# Editing a nanobody against a Thermoflavifilum DUF167 protein

The target was a DUF167 domain-containing protein from Thermoflavifilum.

Target sequence: MQTTLTIHVHAPARQARYRWLDTSTLKMHVCAPREKGKANEQLIADLASHLHLNKQDIQMVSGHTSTLKRVILPLSLEEIHQRMP

Starting nanobody: QVQLAETGGGLVQPGGARTLSCAASESISIFYAIGWYRQAPGKPRELVAEIFSNGELLYGDSLKGRFTISRDNAANTVNLQMNNLAPEDTALYYCNALLTRGLTQTSYWGQGTQVTVSS

Predicted complex (target, then binder):
Amino acid sequence: MQTTLTIHVHAPARQARYRWLDTSTLKMHVCAPREKGKANEQLIADLASHLHLNKQDIQMVSGHTSTLKRVILPLSLEEIHQRMP
Amino acid sequence: QVQLAETGGGLVQPGGARTLSCAASESISIFYAIGWYRQAPGKPRELVAEIFSNGELLYGDSLKGRFTISRDNAANTVNLQMNNLAPEDTALYYCNALLTRGLTQTSYWGQGTQVTVSS
Repeated sequence: MQTTLTIHVHAPARQARYRWLDTSTLKMHVCAPREKGKANEQLIADLASHLHLNKQDIQMVSGHTSTLKRVILPLSLEEIHQRMP
Repeated sequence: QVQLAETGGGLVQPGGARTLSCAASESISIFYAIGWYRQAPGKPRELVAEIFSNGELLYGDSLKGRFTISRDNAANTVNLQMNNLAPEDTALYYCNALLTRGLTQTSYWGQGTQVTVSS
């Protein structure tokens, strides 16, 4: 029960928001600055909030310095879409 | 059911190069993502490189531009060119393919091929 998502990140944004580009690819706007690590921390926090997960349960496996990120979540893809329509 | 077979592992001297190949039992075009992970003894498995269905590439954060992933459609393989190898690159390298159908995501793994960089 794990899902890998591709996330395209826009930072900094005036408002947090997201949209699906396909069933496994998410575009996310985060309000944190692009400075080292801050946008990544905000992305994880936003995901945890949307998905009702602990931050520790979310694993960024690639893209720490890139706007294109791969993230592993302990939910099925169906559960993710139910929580993030 | 998808089967993945890795080849190209072996012993290599520091500074050397090696190409790994992953052959798939299905057309590699059907996968959302296909690529390589590695695991060294006592360490967690980490992403090395992958190719997405739209052609985009993604590399693991620690590779310093030494590795190149490519697709060979004629051979139906995904290849990893590794250059300037060092002892920290010693690991079991796994091919991984991610198939997405609607809201179902299935991950397939090869058995792995060992790359050992002598010290």

Every structure and every change in binding described here was computed, not measured.

## CDR1 and CDR3 around the target's S24

Swapped into the starting design, Y32N+E50W+L103V+Q105H severely impaired predicted binding. Originally, the binder's Y32 hydrogen-bonded to the target's T6, T25 and S24 backbone, and E50 formed a salt bridge with target R70. In CDR3, L103 lay against target T23 and the helix carrying L77, E78 and H81, while Q105 bonded to the target's T4 backbone. The variant could not be placed reliably, and no single edit could be blamed.

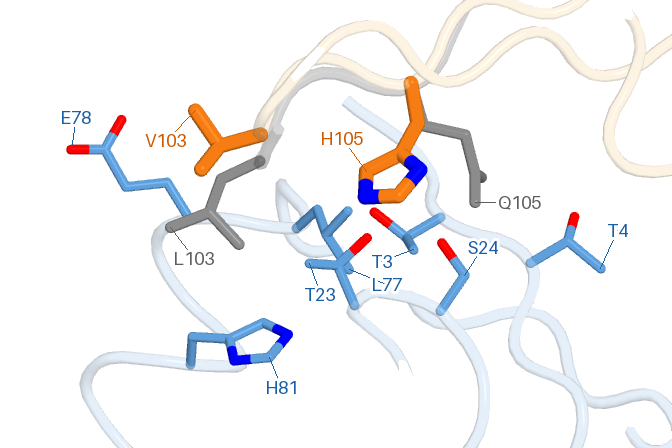
Q105H and L103V laid onto the earlier pose near target T4, T23, S24 and H81, with old side chains gray, new ones orange and target residues blue. In every panel, a dashed line is a polar contact in that particular model; a bond that most other predictions lack is treated as absent in the text.

Benchmarked against the start, still the incumbent, Y32H+Y59M+L98R+T100R ranked far lower for predicted binding. The backbone of Y59 in CDR2 had bonded to target S62, while L98 and T100 in CDR3 had only grazed the target. An arginine at 98 might have repelled target R70, but without a trustworthy pose that remained a guess.

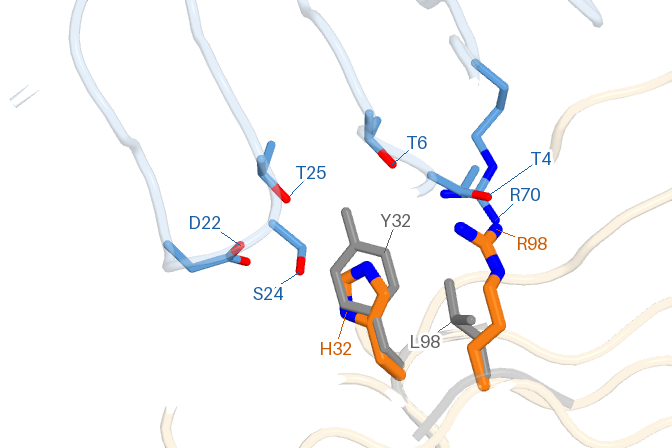
Y32H and L98R laid onto the earlier pose, with target T4, T6, S24 and R70.

The Q105H variant, built from the same incumbent, was predicted to be much the weaker binder. The glutamine had rested on target T3 and hydrogen-bonded to S24 and the T4 backbone. Histidine gave no dependable pose, perhaps because its ring could not meet that strand as the flexible amide had.

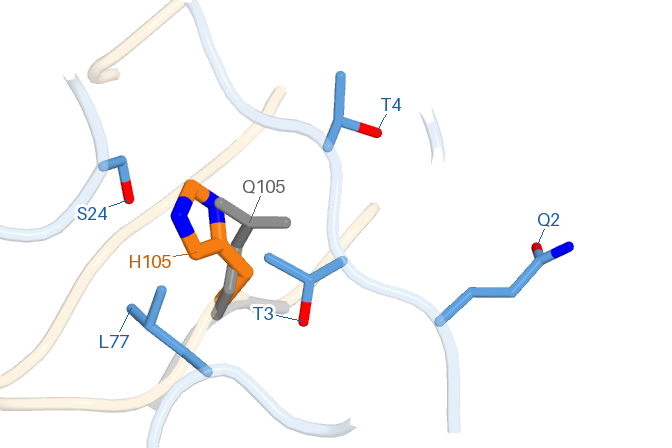
Q105H laid onto the earlier pose, with target T3, T4 and S24.

Introduced alone, Y32H improved predicted binding and was carried forward. The histidine gave up the tyrosine's hydrogen bonds and merely brushed target S24. Elsewhere, binder Y37 and L47 settled against target V61, with L47 also reaching S62, while binder E50, Y59 and Q105 each lost some contact. The smaller CDR1 ring may have let the nanobody seat differently, since its own contacts did not explain the gain.

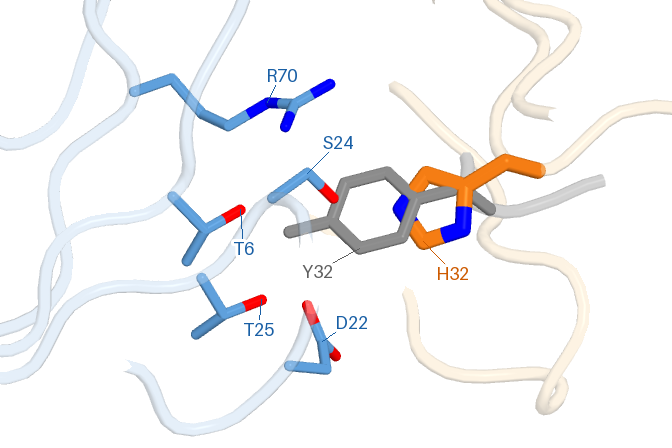
Y32H beside target T6, S24 and T25.

## CDR3 and CDR2 over the target's strands

Against this new incumbent, S53K+N54S+L98D+T100V ranked higher for predicted binding, and all four edits were kept. Binder L98 had leaned on target T4, whereas D98 formed a salt bridge with R70, and V100 nestled against target S24. Binder H32 gained a hydrogen bond to target T6, and E50 and F52 closed onto target R70 and T6 respectively, although the V61 contacts were lost. CDR2 positions 53 and 54 made no lasting contact before or after. The added acid near R70 was a plausible cause, but this step did not isolate it.

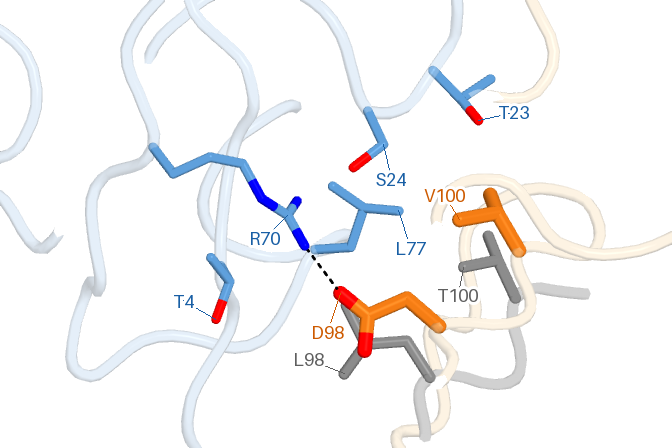
L98D and T100V with target T4, S24 and R70.

The S107L variant was built from that design, emerged as the stronger predicted binder and became the incumbent. The CDR3 serine had made no consistent contact, and the leucine only skimmed target T4. Nearby, binder Q105 came to rest on T4 and lost a hydrogen bond to target S24, so the benefit may have been indirect.

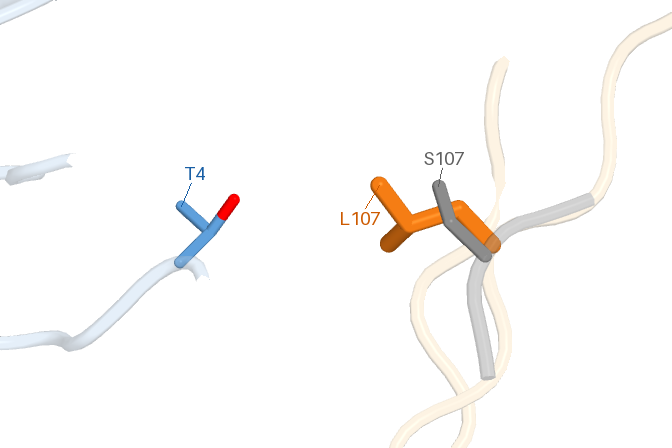
S107L beside target T4.

Placed in the incumbent, E50Y sharply weakened modelled binding. The CDR2 tyrosine still lay against target R70 and hydrogen-bonded to it, but the salt bridge was gone, and binder D61 no longer pressed on target H64. A neutral hydrogen bond seemed a poor substitute for a charge opposite this arginine.

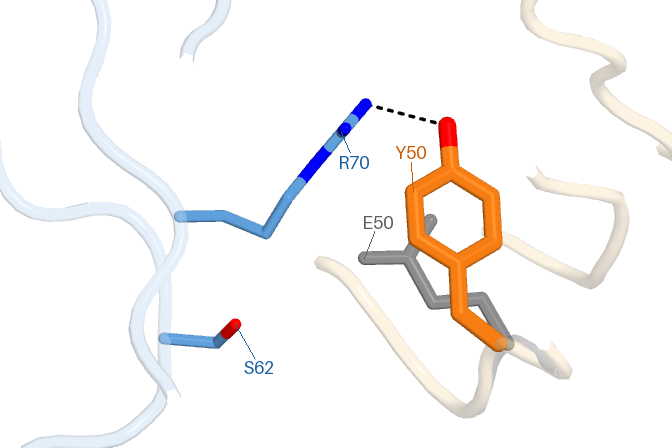
E50Y with target S62 and R70.

Compared with the incumbent, F52L ranked far lower for predicted binding. The CDR2 phenylalanine had spanned target T6, L68 and R70, and leucine kept L68 and R70 but missed T6. Binder L58 also came away from target S62. A broad, flat ring probably covered these strands better than a branched chain.

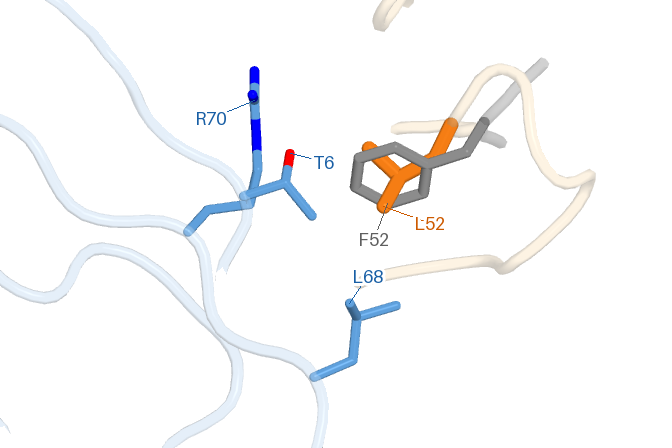
F52L with target T6, L68 and R70.

## The CDR3 tip and base

The E56T+L58A+D98M+L103M variant was computed to be a much weaker binder than the incumbent. In CDR2, T56 lost the glutamate's contact with target L68, and A58 touched L68 in place of S62 and R70. In CDR3, M98 gave up the salt bridge, while M103 kept target H81 but traded T23 and E78 for L77. Binder H32, E50 and V100 lost contacts too, leaving the damage too widespread to assign.

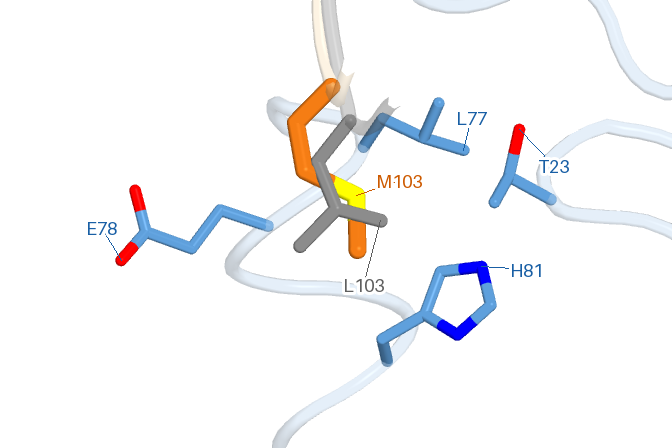
L103M with target T23, L77, E78 and H81.

Swapped into the incumbent, I34M+S54N+D98L+L107S greatly reduced predicted binding. Binder positions 34 and 54 had no stable contact with the target either way. Leucine at 98 removed the charge pairing with target R70, and serine at 107 lost the light touch on target T4, against which binder Q105 no longer nestled. Undoing earlier gains was the likely explanation, though I34M could not be cleared.

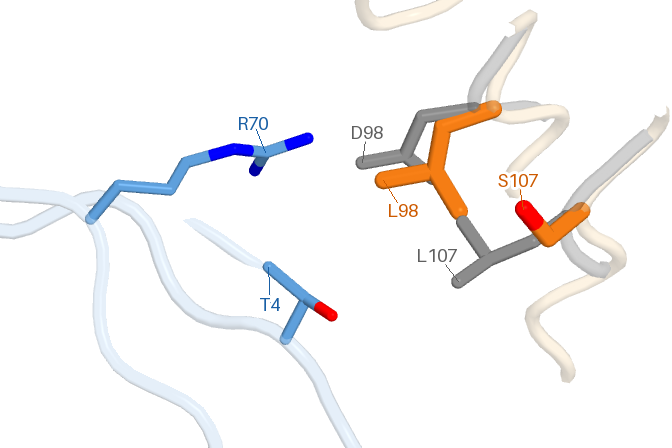
D98L and L107S with target T4 and R70.

## Position 32 in CDR1

Set against the incumbent, H32K ranked lower for predicted binding. The lysine exchanged the hydrogen bond to target T6 for a salt bridge with D22 and hydrogen bonds to S24 and T25. As with the original tyrosine, richer contact with that part of the target did not make a better design. Desolvating and ordering a long, charged chain may have cost more than it returned.

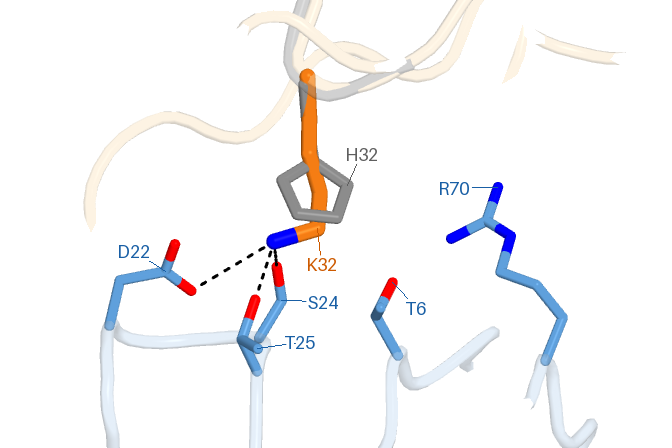
H32K with target T6, D22, S24 and T25.

The H32N variant, also built from the incumbent, was the weaker binder in the prediction. Asparagine hovered near target T6, S24, T25 and R70 without keeping the T6 hydrogen bond. It may have been a little too short.

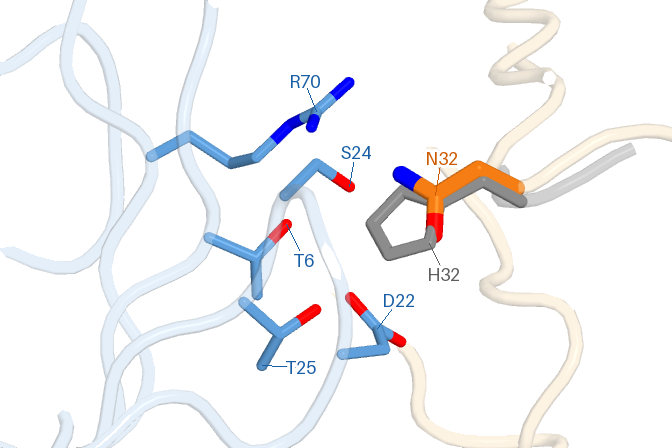
H32N with target T6, S24, T25 and R70.

## The surface around target T4, T6 and R70

In the next step, F52E badly impaired predicted binding. The ring's contacts with target T6, L68 and R70 gave way to no credible pose at all. Although R70 was close, another acid beside binder E50 and D98 apparently could not replace a nonpolar surface.

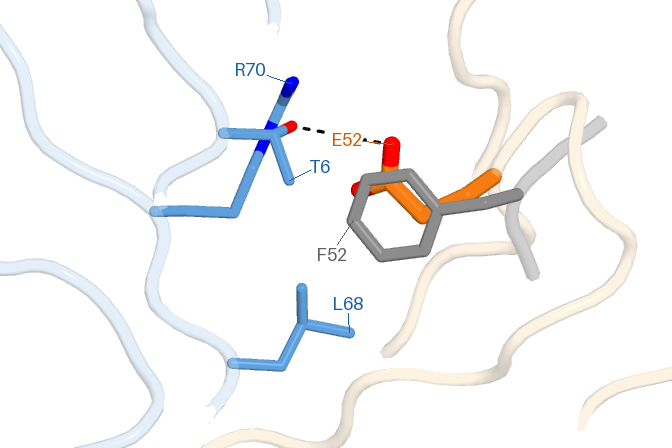
F52E with target T6, L68 and R70.

Benchmarked against the incumbent, Q105N ranked far lower for computed binding. The glutamine had lain on target T4 and bonded to its backbone, whereas the variant could not be positioned with confidence. Asparagine offers the same amide on a chain one methylene shorter, which, together with Q105H, suggested that reach and geometry both mattered.

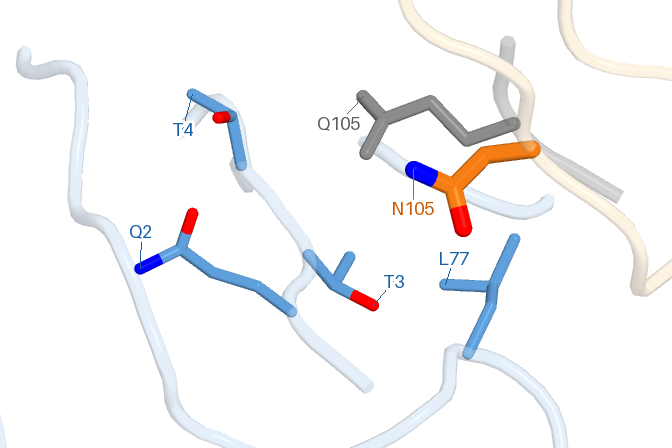
Q105N with target Q2, T3 and T4.

The D98E variant was made from the incumbent and was expected to bind far more weakly. Its salt bridge with target R70 survived, and the only evident loss was the close fit of binder Q105 against target T4. The longer acid may have displaced CDR3, but the contacts hardly accounted for so large a drop.

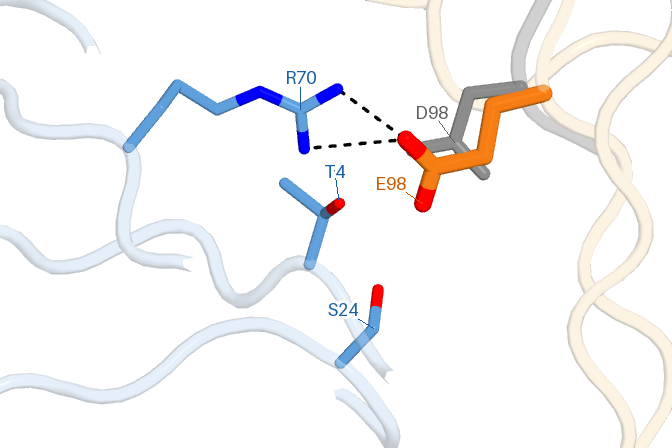
D98E with target T4, S24 and R70.

Introduced together, F52G+E56I+D98L+G102M cut predicted binding steeply. The edits removed the binder's ring at 52 and its acid at 98, replaced the glutamate lying on target L68, and added a side chain where the G102 backbone had bonded to target T23. No reliable pose emerged, and any of these might have contributed.

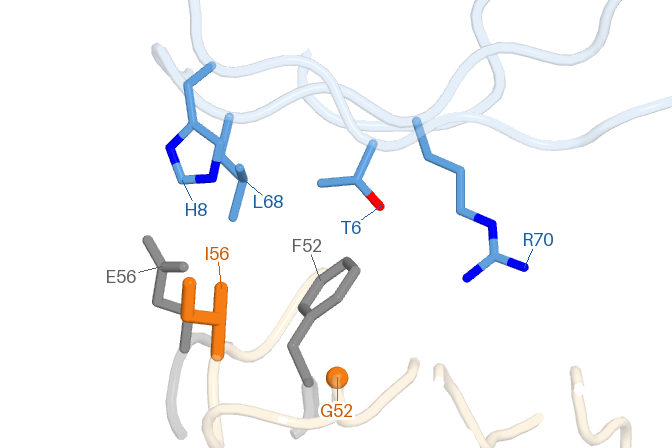
E56I and F52G with target T6, H8, L68 and R70.

Relative to the incumbent, F52W ranked far lower for predicted binding. Tryptophan kept an aromatic side chain at the position facing target T6, L68 and R70, yet yielded no convincing complex. The indole was probably too bulky for the space phenylalanine had filled.

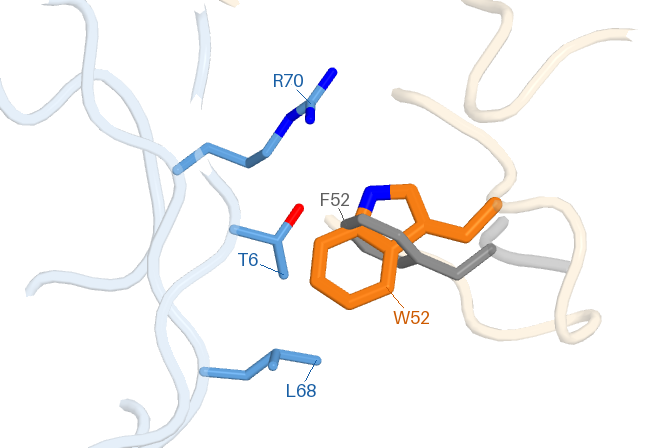
F52W with target T6, L68 and R70.

The F52P variant, built from the incumbent, was modelled as much the weaker binder. Proline retained only a glancing contact with target L68, and a new contact between binder Q105 and target T3 did not compensate. Besides covering less surface, proline may have strained the CDR2 backbone.

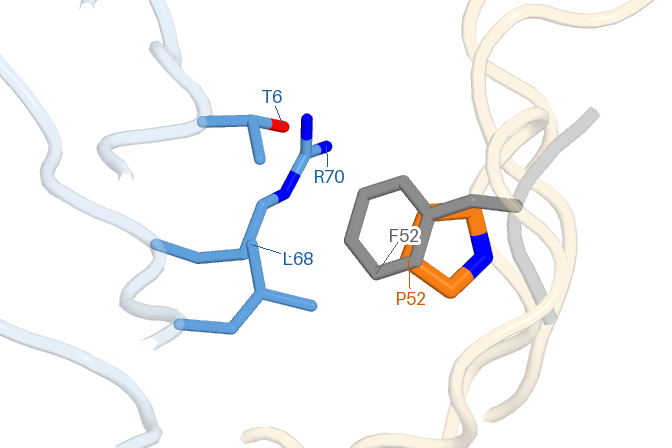
F52P with target T6, L68 and R70.

## CDR3 beside the target's helix

Swapped into the incumbent, T104H left predicted binding about the same and was not kept. Both threonine and histidine only grazed target L77, consistent with a position on the rim of the interface.

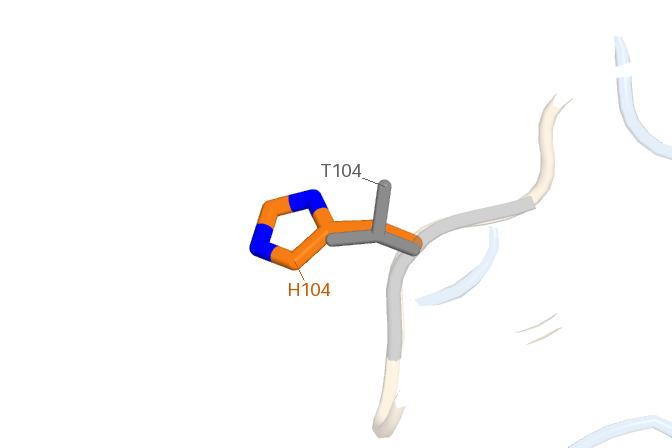
T104H, with no target residue close enough to be drawn.

## The whole interface

The best design carried Y32H+S53K+N54S+L98D+T100V+S107L. It ranked far above the start for predicted binding, and its interface was modelled with confidence.

Final nanobody: QVQLAETGGGLVQPGGARTLSCAASESISIFHAIGWYRQAPGKPRELVAEIFKSGELLYGDSLKGRFTISRDNAANTVNLQMNNLAPEDTALYYCNADLVRGLTQTLYWGQGTQVTVSS

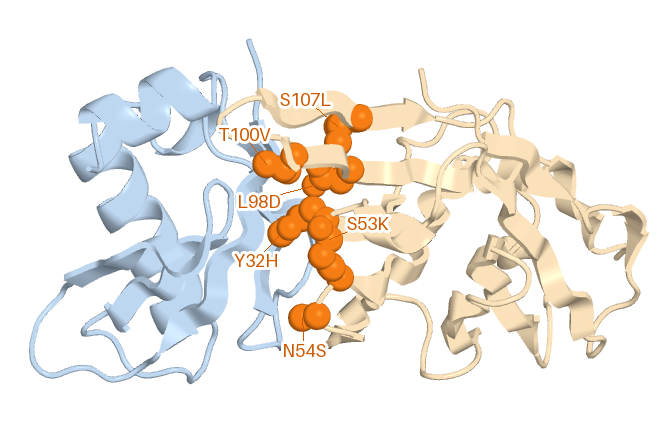
The final complex, with the target pale blue, the binder pale orange and side chains that differ from the start as orange spheres.

The predictions favored a binder organized around the target's R70, with glutamate at 50 and aspartate at 98 pairing with its charge, and phenylalanine at 52 covering it along with T6 and L68. They also favored glutamine at 105 to reach the target's T4 backbone, leucine over serine at 107, and histidine at 32 over tyrosine, lysine or asparagine.

Around that core, binder V100, G102 and L103 met the target's T23–S24 loop and the adjoining helix, E56 lay on target L68, and L47, L58 and D61 held the target's S62–H64 stretch. None of these was edited alone, so their individual worth remained uncertain.

The predictions argued against removing the charge at 50, shrinking, enlarging or charging the side chain at 52, and even changing the length at 98 or 105 by one methylene. Extra polar contacts were no guarantee either: in these models, the target favored side chains of the right size as well as the right chemistry.